# Swapping antibody side chains against a 4Fe-4S dicluster protein

The target is a 4Fe-4S dicluster domain protein from the Terrabacteria group, and the sequence here may be just one domain of it. Its site combines helix, loop and strand surfaces, with many small or hydrophobic side chains.

Target sequence: MAKFLVKFNVDKCKGCELCVSVCPKNILAISTTEVNAKGYHPASITDMDSCIGCASCATICPDCVISIYAE

Starting antibody Fv: VH: EVQLVQSGAEVKKPGDSLKISCKGSGYTSTNVFLGWVRQKPGKGLEWMGIILVYAGAKRYSPSSLGQVSISVDKSISTAYLQWSSLKASDTAMYYCARLKPSISGHRLSRYFDYWGQGTLVTVSS VL: QSVLTQPPSVSAAPGQKVTISCSGSNSNIGKNYVSWYQQLPETAPKLLIYENNKRPSGIPDRFSGSKSGTSATLGITGLQTGDEADYYCGTQDDSSAEFVFGTGTKVTVL

Computed backbone of the complex, before any changes:
């Protein structure tokens, strides 16, 4: 199985949750502890190994927070 | 065969409402976006927004935000573009197009691979 | 409306080569794959080139694409009258989170 690496530019994230709502594996969440430089709780991934590389999250993000790489 | 079939041409007056459609077939709708692209008479292509078919999540260009509504009925694989009050400046050809993102060459790949035939909207007094 | 600049028109005789430039920036062409679209008269756009230089099935190899830095180029060799069309580049722009099209180039066959 291909492995995917999902990276977040956390300081661009405004916590809108669009990426959370589109993940078919339900492995994205807004951090409950991290606060970025602008005062938002940023998006994060809870189970990197379950990512299927569909890129819906990166595609829907209005702030270009998410990058996906194949390993 | 992937096909995007759009609703027919419309002749409207300023202030009219309108909803045009784009029905997709020949593919599964998982992780498939439909985008709307406008082409005003004699002008180039202008991206208006995208919608994820299976989830209904959507995103607009700055010029389209607050001017139109994008929606989807996933049970019939159909996206919609809707105006509550048309203006003469809305006269254009409207295309829907499919975007299926992928990871290719270890990078995110996004492009419009299939296009509908277009819906001409004419708004005149 | 678009940040990708193309020449308004190019022309050549049948059998010749034309090239079409698409000039962008680090936030779009510099970071993202480029695609090209052909719009024949009175028709919808059609995907011509994707991922900088790949052709979909059914597109002849006389159409080619390349990218260098913040610019992309479409090449058409063996120009035919059926190639008279408008050509648009397209890419994602990471600064605005928009998909952007080039200004378009009309190809005329003399």
């Amino acid at each position: 199985m291909a492995k995917f690496l999902v990276k977040f530019n956390v300081d661009k994230c405004k916590g809108c949750e669009l990426c959370v709502s589109v993940c078919p594996k339900n492995i994205l969440a807004i951090s409950t502890t991290e606060v970025n430089a602008k005062g938002y709780h940023p998006a994060s991934i809870t189970d990197m190994d379950s990512c299927i590389g569909c890129a819906s999250c990166a595609t829907i993000c209005p702030d270009c927070v998410i990058s996906i790489y194949a390993e | 065969e992937v096909q995007l079939v759009q609703s027919g041409a419309e002749v409207k007056k300023p202030g009219d409402s309108l909803k045009i459609s784009c029905k997709g077939s020949g593919y599964t709708s998982t992780n498939v976006f439909l985008g709307w692209v406008r082409q005003k008479p004699g002008k180039g292509l202008e991206w208006m927004g995208i919608i994820l078919v299976y989830a209904g999540a959507k995103r607009y260009s700055p010029s389209s935000l607050g001017q139109v509504s994008i929606s989807v009925d996933k049970s019939i694989s159909t996206a919609y573009l809707q105006w509550s009050s048309l203006k003469a400046s809305d006269t254009a050809m409207y295309y829907c197009a499919r975007l299926k993102p992928s990871i290719s060459g270890h990078r995110l790949s996004r492009y419009f691979d299939y296009w509908g035939q277009g819906t001409l909207v004419t708004v005149s007094s | 409306q678009s940040v990708l600049t193309q020449p308004p028109s190019v022309s050549a005789a049948p059998g010749q080569k034309v090239t079409i430039s698409c000039s962008g920036s680090n936030s779009n062409i510099g970071k993202n794959y480029v695609s090209w679209y052909q719009q024949l008269p009175e028709t919808a756009p059609k995907l011509l080139i994707y991922e900088n230089n790949k052709r979909p099935s059914g597109i002849p190899d006389r159409f080619s694409g390349s990218k260098s830095g913040t610019s992309a180029t479409l090449g058409i060799t063996g120009l035919q009258t059926g190639d008279e069309a408008d050509y648009y580049c397209g890419t994602q722009d990471d600064s605005s989170a928009e998909f952007v099209f080039g200004t378009g180039t009309k190809v005329t066959v003399l």

Numbering is sequential along each chain rather than by an antibody scheme. All structures and binding changes here are computed predictions, not experimental observations.

In the starting model, heavy-chain F33 and R59 meet the target helix around T59 and I60, while heavy-chain I103 reaches the target's strands. Each variant is made from, and compared with, the best design so far.

## Heavy-chain F33N and light-chain D94M

Heavy-chain F33N with light-chain D94M is predicted to be severely damaging. The original phenylalanine, in CDR-H1, covers target S56, T59 and I60, while the CDR-L3 aspartate grazes target C64. The variant cannot be placed reliably on the target. Losing the ring's nonpolar surface is a plausible cause, though the swaps are not separated.

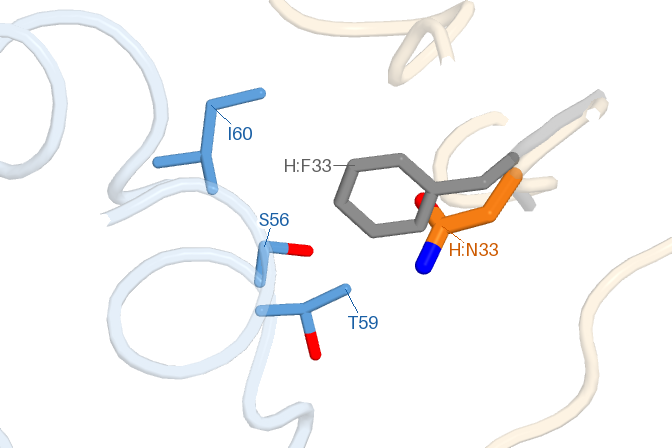
Heavy-chain F33N is laid onto the earlier design's pose, with the old side chain gray, the new one orange and target S56, T59 and I60 blue. Here and below, any dashes link polar atoms that lie close in one sampled model; the description keeps to bonds found in a majority of the models.

## Heavy-chain F33Y and R59N

Predicted binding is much weaker with heavy-chain F33Y and R59N. The CDR-H2 arginine normally hydrogen-bonds to the backbone of target T59 and I60 and lies against I60 and P62. Asparagine may be too short for that, and tyrosine adds a hydroxyl to accommodate, but no dependable structure shows which matters.

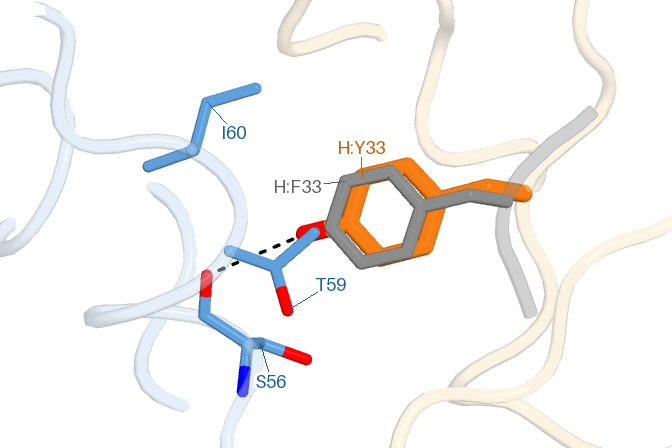
Heavy-chain F33Y is shown beside target S56, T59 and I60.

## Heavy-chain F33I

On its own, heavy-chain F33I lowers predicted affinity. Isoleucine keeps target T59 but loses S56 and I60. Heavy-chain I50, L52 and A55 pick up contacts, while heavy-chain Y54 loses its hydrogen bond to the target V22 backbone. Hydrophobicity alone apparently cannot replace the broad ring.

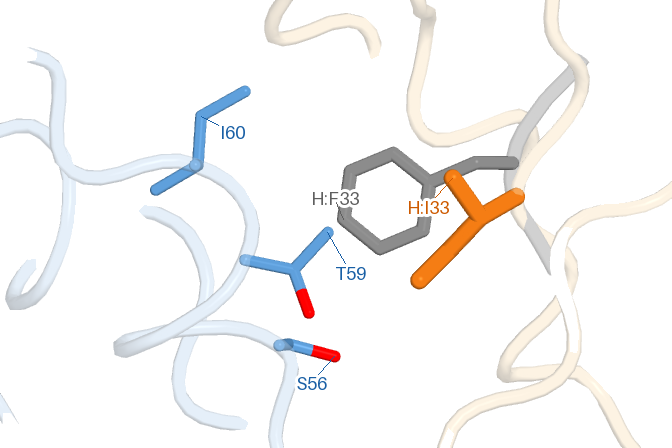
Heavy-chain F33I appears with target S56, T59 and I60.

## Heavy-chain F33M

Heavy-chain F33M is predicted to be damaging. Flexible methionine reaches target S56 and T59 but misses I60, and the heavy-chain Y54 hydrogen bond goes again. Despite gains elsewhere, this suggests that spanning the whole helical patch matters.

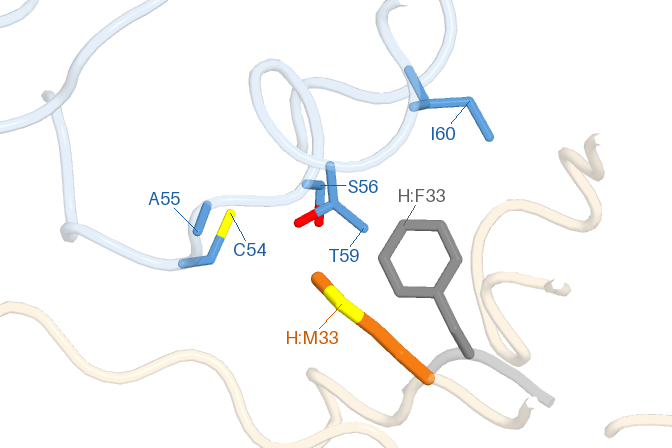
Heavy-chain F33M is drawn near target S56, T59 and I60.

## Heavy-chain I103Q

With heavy-chain I103Q, predicted affinity is far lower. This CDR-H3 isoleucine nestles against target F4, I68 and A70, a nonpolar strand patch. No convincing complex emerges with glutamine, perhaps because those side chains offer its amide no hydrogen-bond partner.

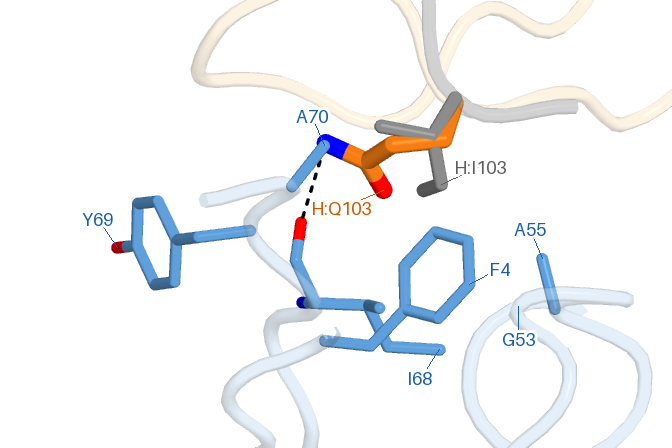
Heavy-chain I103Q is shown with target F4, I68 and A70.

## Heavy-chain R59G and L108R

Together, heavy-chain R59G and L108R are predicted to be highly damaging. Glycine removes the side chain that bonds to the target helix backbone. In CDR-H3, arginine puts a charge where leucine skims target A55, A58 and I68. Either could hurt, and the variant's placement is uncertain.

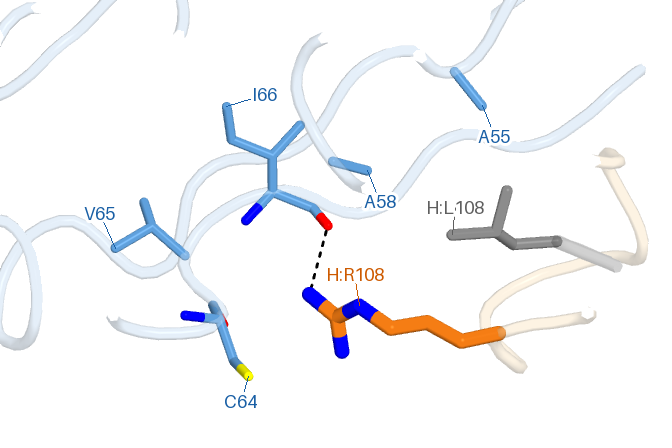
Heavy-chain L108R appears near target A55, A58 and C64.

## Heavy-chain F33H and K58F

Predicted binding is weaker with heavy-chain F33H and K58F. Histidine touches and hydrogen-bonds to target T59 but gives up S56 and I60. The new CDR-H2 phenylalanine, like the lysine before it, only brushes target I60. Heavy-chain I50 and L52 gain contacts, but heavy-chain Y54 and H106 lose hydrogen bonds and heavy-chain R110 leaves target T59.

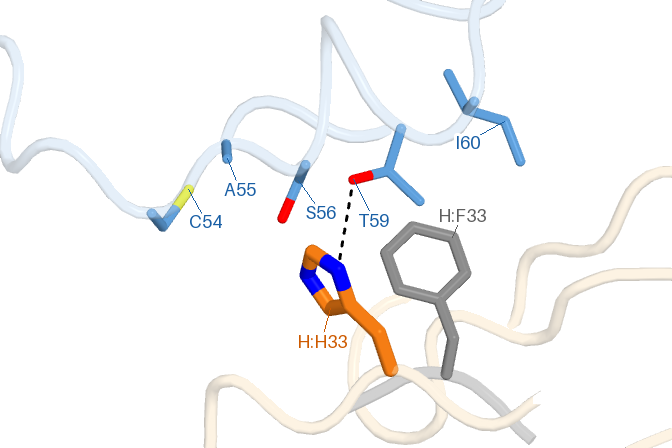
Heavy-chain F33H is drawn beside target S56, T59 and I60.

## Heavy-chain L99W

Heavy-chain L99W gives lower predicted affinity. This CDR-H3 leucine is just within reach of target T59. Tryptophan finds no lasting contact, and heavy-chain R110 no longer rests on that threonine, so the added bulk may disturb the loop.

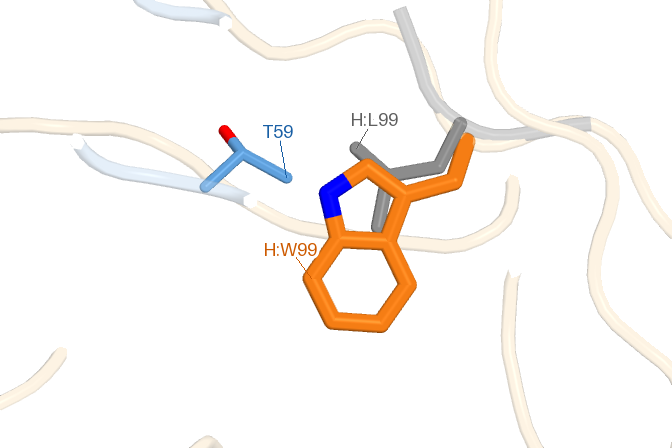
Heavy-chain L99W is shown with target T59.

## Heavy-chain F33Y and K58Y

Pairing heavy-chain F33Y with K58Y makes predicted binding far weaker. The lysine is only marginally in touch with target L18 and I60, whereas the phenylalanine is central. That casts suspicion on the hydroxyl added at heavy-chain position 33, although there is no trustworthy pose to confirm it.

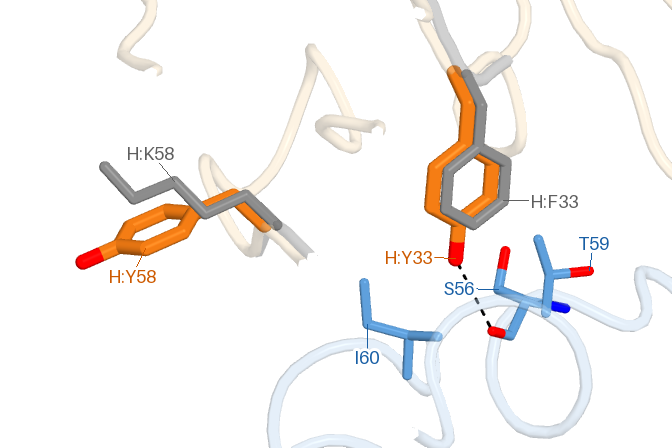
Heavy-chain F33Y and K58Y appear with target S56, T59 and I60.

## Heavy-chain L108Y

The heavy-chain L108Y swap is predicted to be damaging. Where leucine makes glancing contact, tyrosine lies against target A55, A58, S67 and I68 and hydrogen-bonds to the backbone of I66, S67 and I68. These richer contacts do not explain the result.

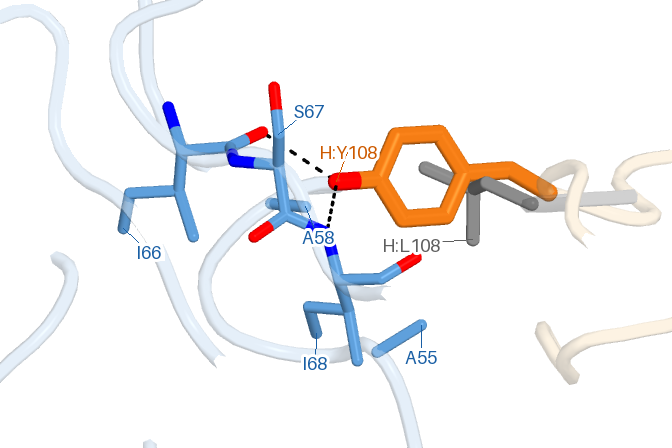
Heavy-chain L108Y is drawn among target A55, A58, I66, S67 and I68.

## Light-chain D94K

Light-chain D94K is predicted to be advantageous and is carried forward. Lysine stays peripheral, brushing target K12 and S67 as well as C64. Heavy-chain P101 now reaches target T59 and heavy-chain R110 hydrogen-bonds to the target A58 backbone, while the heavy-chain Y54 bond is lost. The charge reversal may therefore help indirectly, by changing how the loops settle.

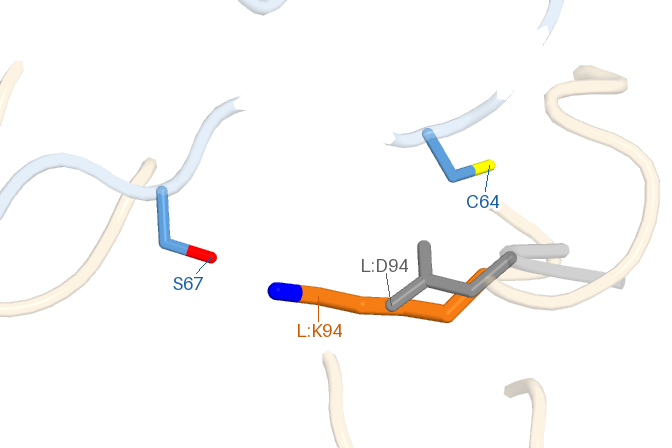
Light-chain D94K is shown near target C64 and S67.

## Heavy-chain N31L and L108H

Predicted affinity falls sharply with heavy-chain N31L and L108H. Beforehand, the CDR-H1 asparagine rests on target C54 and the leucine skims target A55 and A58. Both swaps change polarity, but without a reliable complex neither can be singled out.

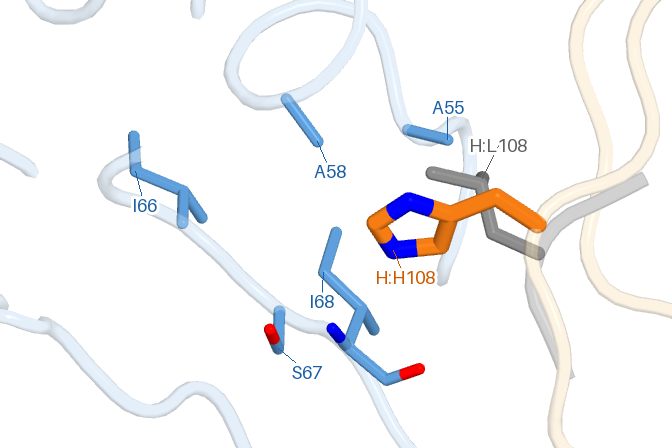
Heavy-chain L108H appears beside target A55, A58 and I68.

## Heavy-chain N31P and F33Y

Heavy-chain N31P plus F33Y is predicted to be very damaging, and no clear binding pose emerges. Proline could distort CDR-H1 next to target C54. Every variant carrying heavy-chain F33Y fares badly, which suggests a poor fit against the helix, though the swap never appears alone.

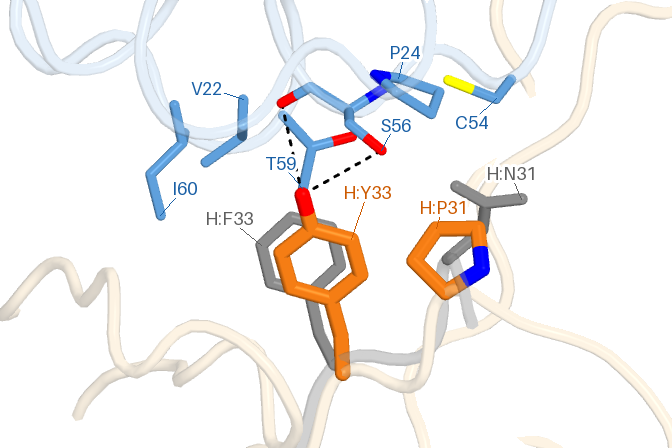
Heavy-chain N31P and F33Y are drawn with target C54, S56, T59 and I60.

## Heavy-chain L52F and P101V

With heavy-chain L52F and P101V, predicted binding is stronger, and both join the best design so far. The CDR-H2 phenylalanine keeps leucine's contact with target V22, and the CDR-H3 valine keeps proline's with target A55 and T59. Heavy-chain R110 loses its bond to target A58. A snugger nonpolar fit is possible, but the contacts do not reveal which swap helps.

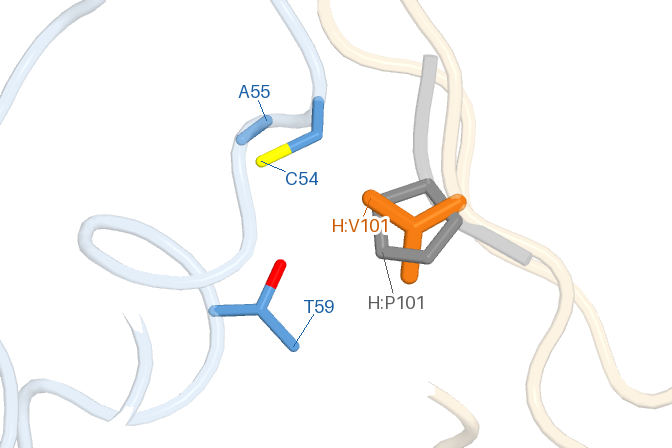
Heavy-chain P101V is shown with target C54, A55 and T59.

## Heavy-chain Y54N with light-chain Q92F and F99W

Combining heavy-chain Y54N with light-chain Q92F and F99W gives higher predicted affinity, and all three are kept. None of the replaced residues holds a steady target contact just before the swaps. In CDR-L3, phenylalanine now meets target C64 and tryptophan meets target T59, while the CDR-H2 asparagine stays unengaged.

Heavy-chain R59 also gains target C61 and light-chain K94 settles onto target C64, though heavy-chain R110 loses a hydrogen bond to target T59. The larger rings plausibly fill empty space, but credit belongs to the set.

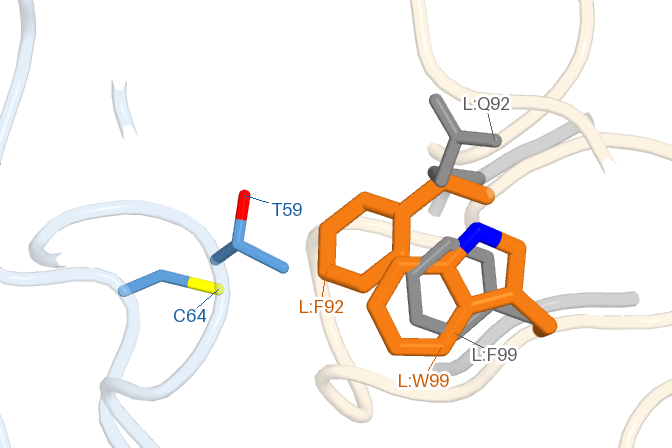
Light-chain Q92F and F99W appear beside target T59 and C64.

## Heavy-chain A57W, R59H and R110P

Heavy-chain A57W, R59H and R110P leave predicted binding much weaker. Tryptophan may crowd target I60 where the CDR-H2 alanine fits, histidine lacks arginine's reach to the helix backbone, and proline may bend CDR-H3 near target T59. With the pose unresolved, these remain guesses.

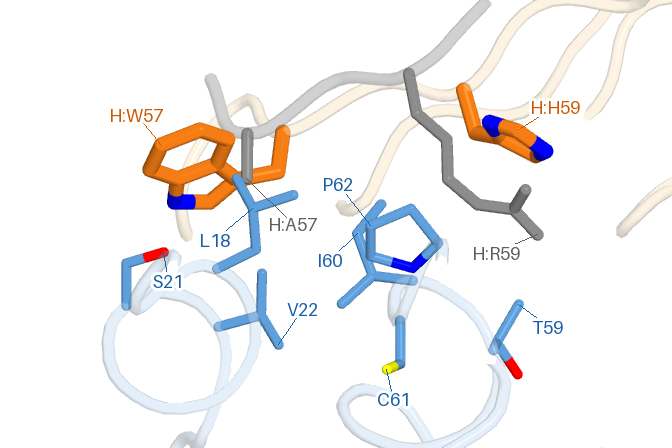
Heavy-chain A57W and R59H are drawn near target V22, T59, I60 and P62.

## The resulting design and what the target wants

The overall best design carries heavy-chain L52F, Y54N and P101V with light-chain Q92F, D94K and F99W. Its predicted binding is far stronger than the starting design's, and its interface is modelled with confidence.

Final sequence: VH: EVQLVQSGAEVKKPGDSLKISCKGSGYTSTNVFLGWVRQKPGKGLEWMGIIFVNAGAKRYSPSSLGQVSISVDKSISTAYLQWSSLKASDTAMYYCARLKVSISGHRLSRYFDYWGQGTLVTVSS VL: QSVLTQPPSVSAAPGQKVTISCSGSNSNIGKNYVSWYQQLPETAPKLLIYENNKRPSGIPDRFSGSKSGTSATLGITGLQTGDEADYYCGTFDKSSAEWVFGTGTKVTVL

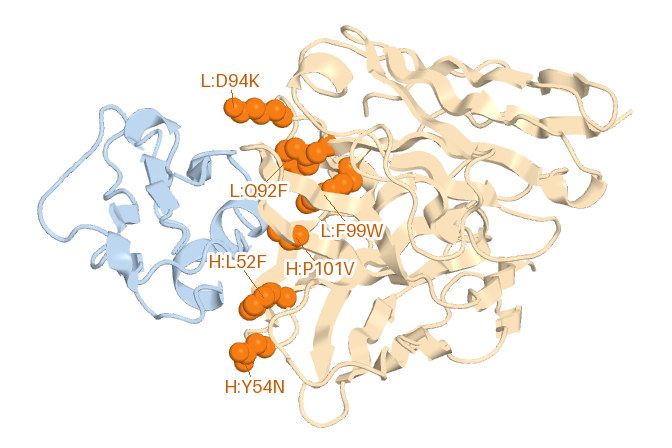
The final complex shows the target in pale blue and the binder in pale orange, with changed side chains as orange spheres.

The predictions favor keeping three heavy-chain anchors. F33 spreads a nonpolar ring across target S56, T59 and I60. I103 supplies a hydrophobic side chain for target F4 and I68. R59 provides a long hydrogen-bond donor for the target T59 and I60 backbone, although it is only ever replaced alongside other swaps.

Around that core, they favor heavy-chain F52 and V101 together, as nonpolar partners for target V22 and A55. On the light chain they favor lysine at position 94 and, in combination with heavy-chain Y54N, aromatic F92 and W99 against target C64 and T59.

They argue against replacing heavy-chain F33, putting polar glutamine at heavy-chain position 103, or enlarging heavy-chain L99 or L108 into bulky aromatics, even when that adds contacts.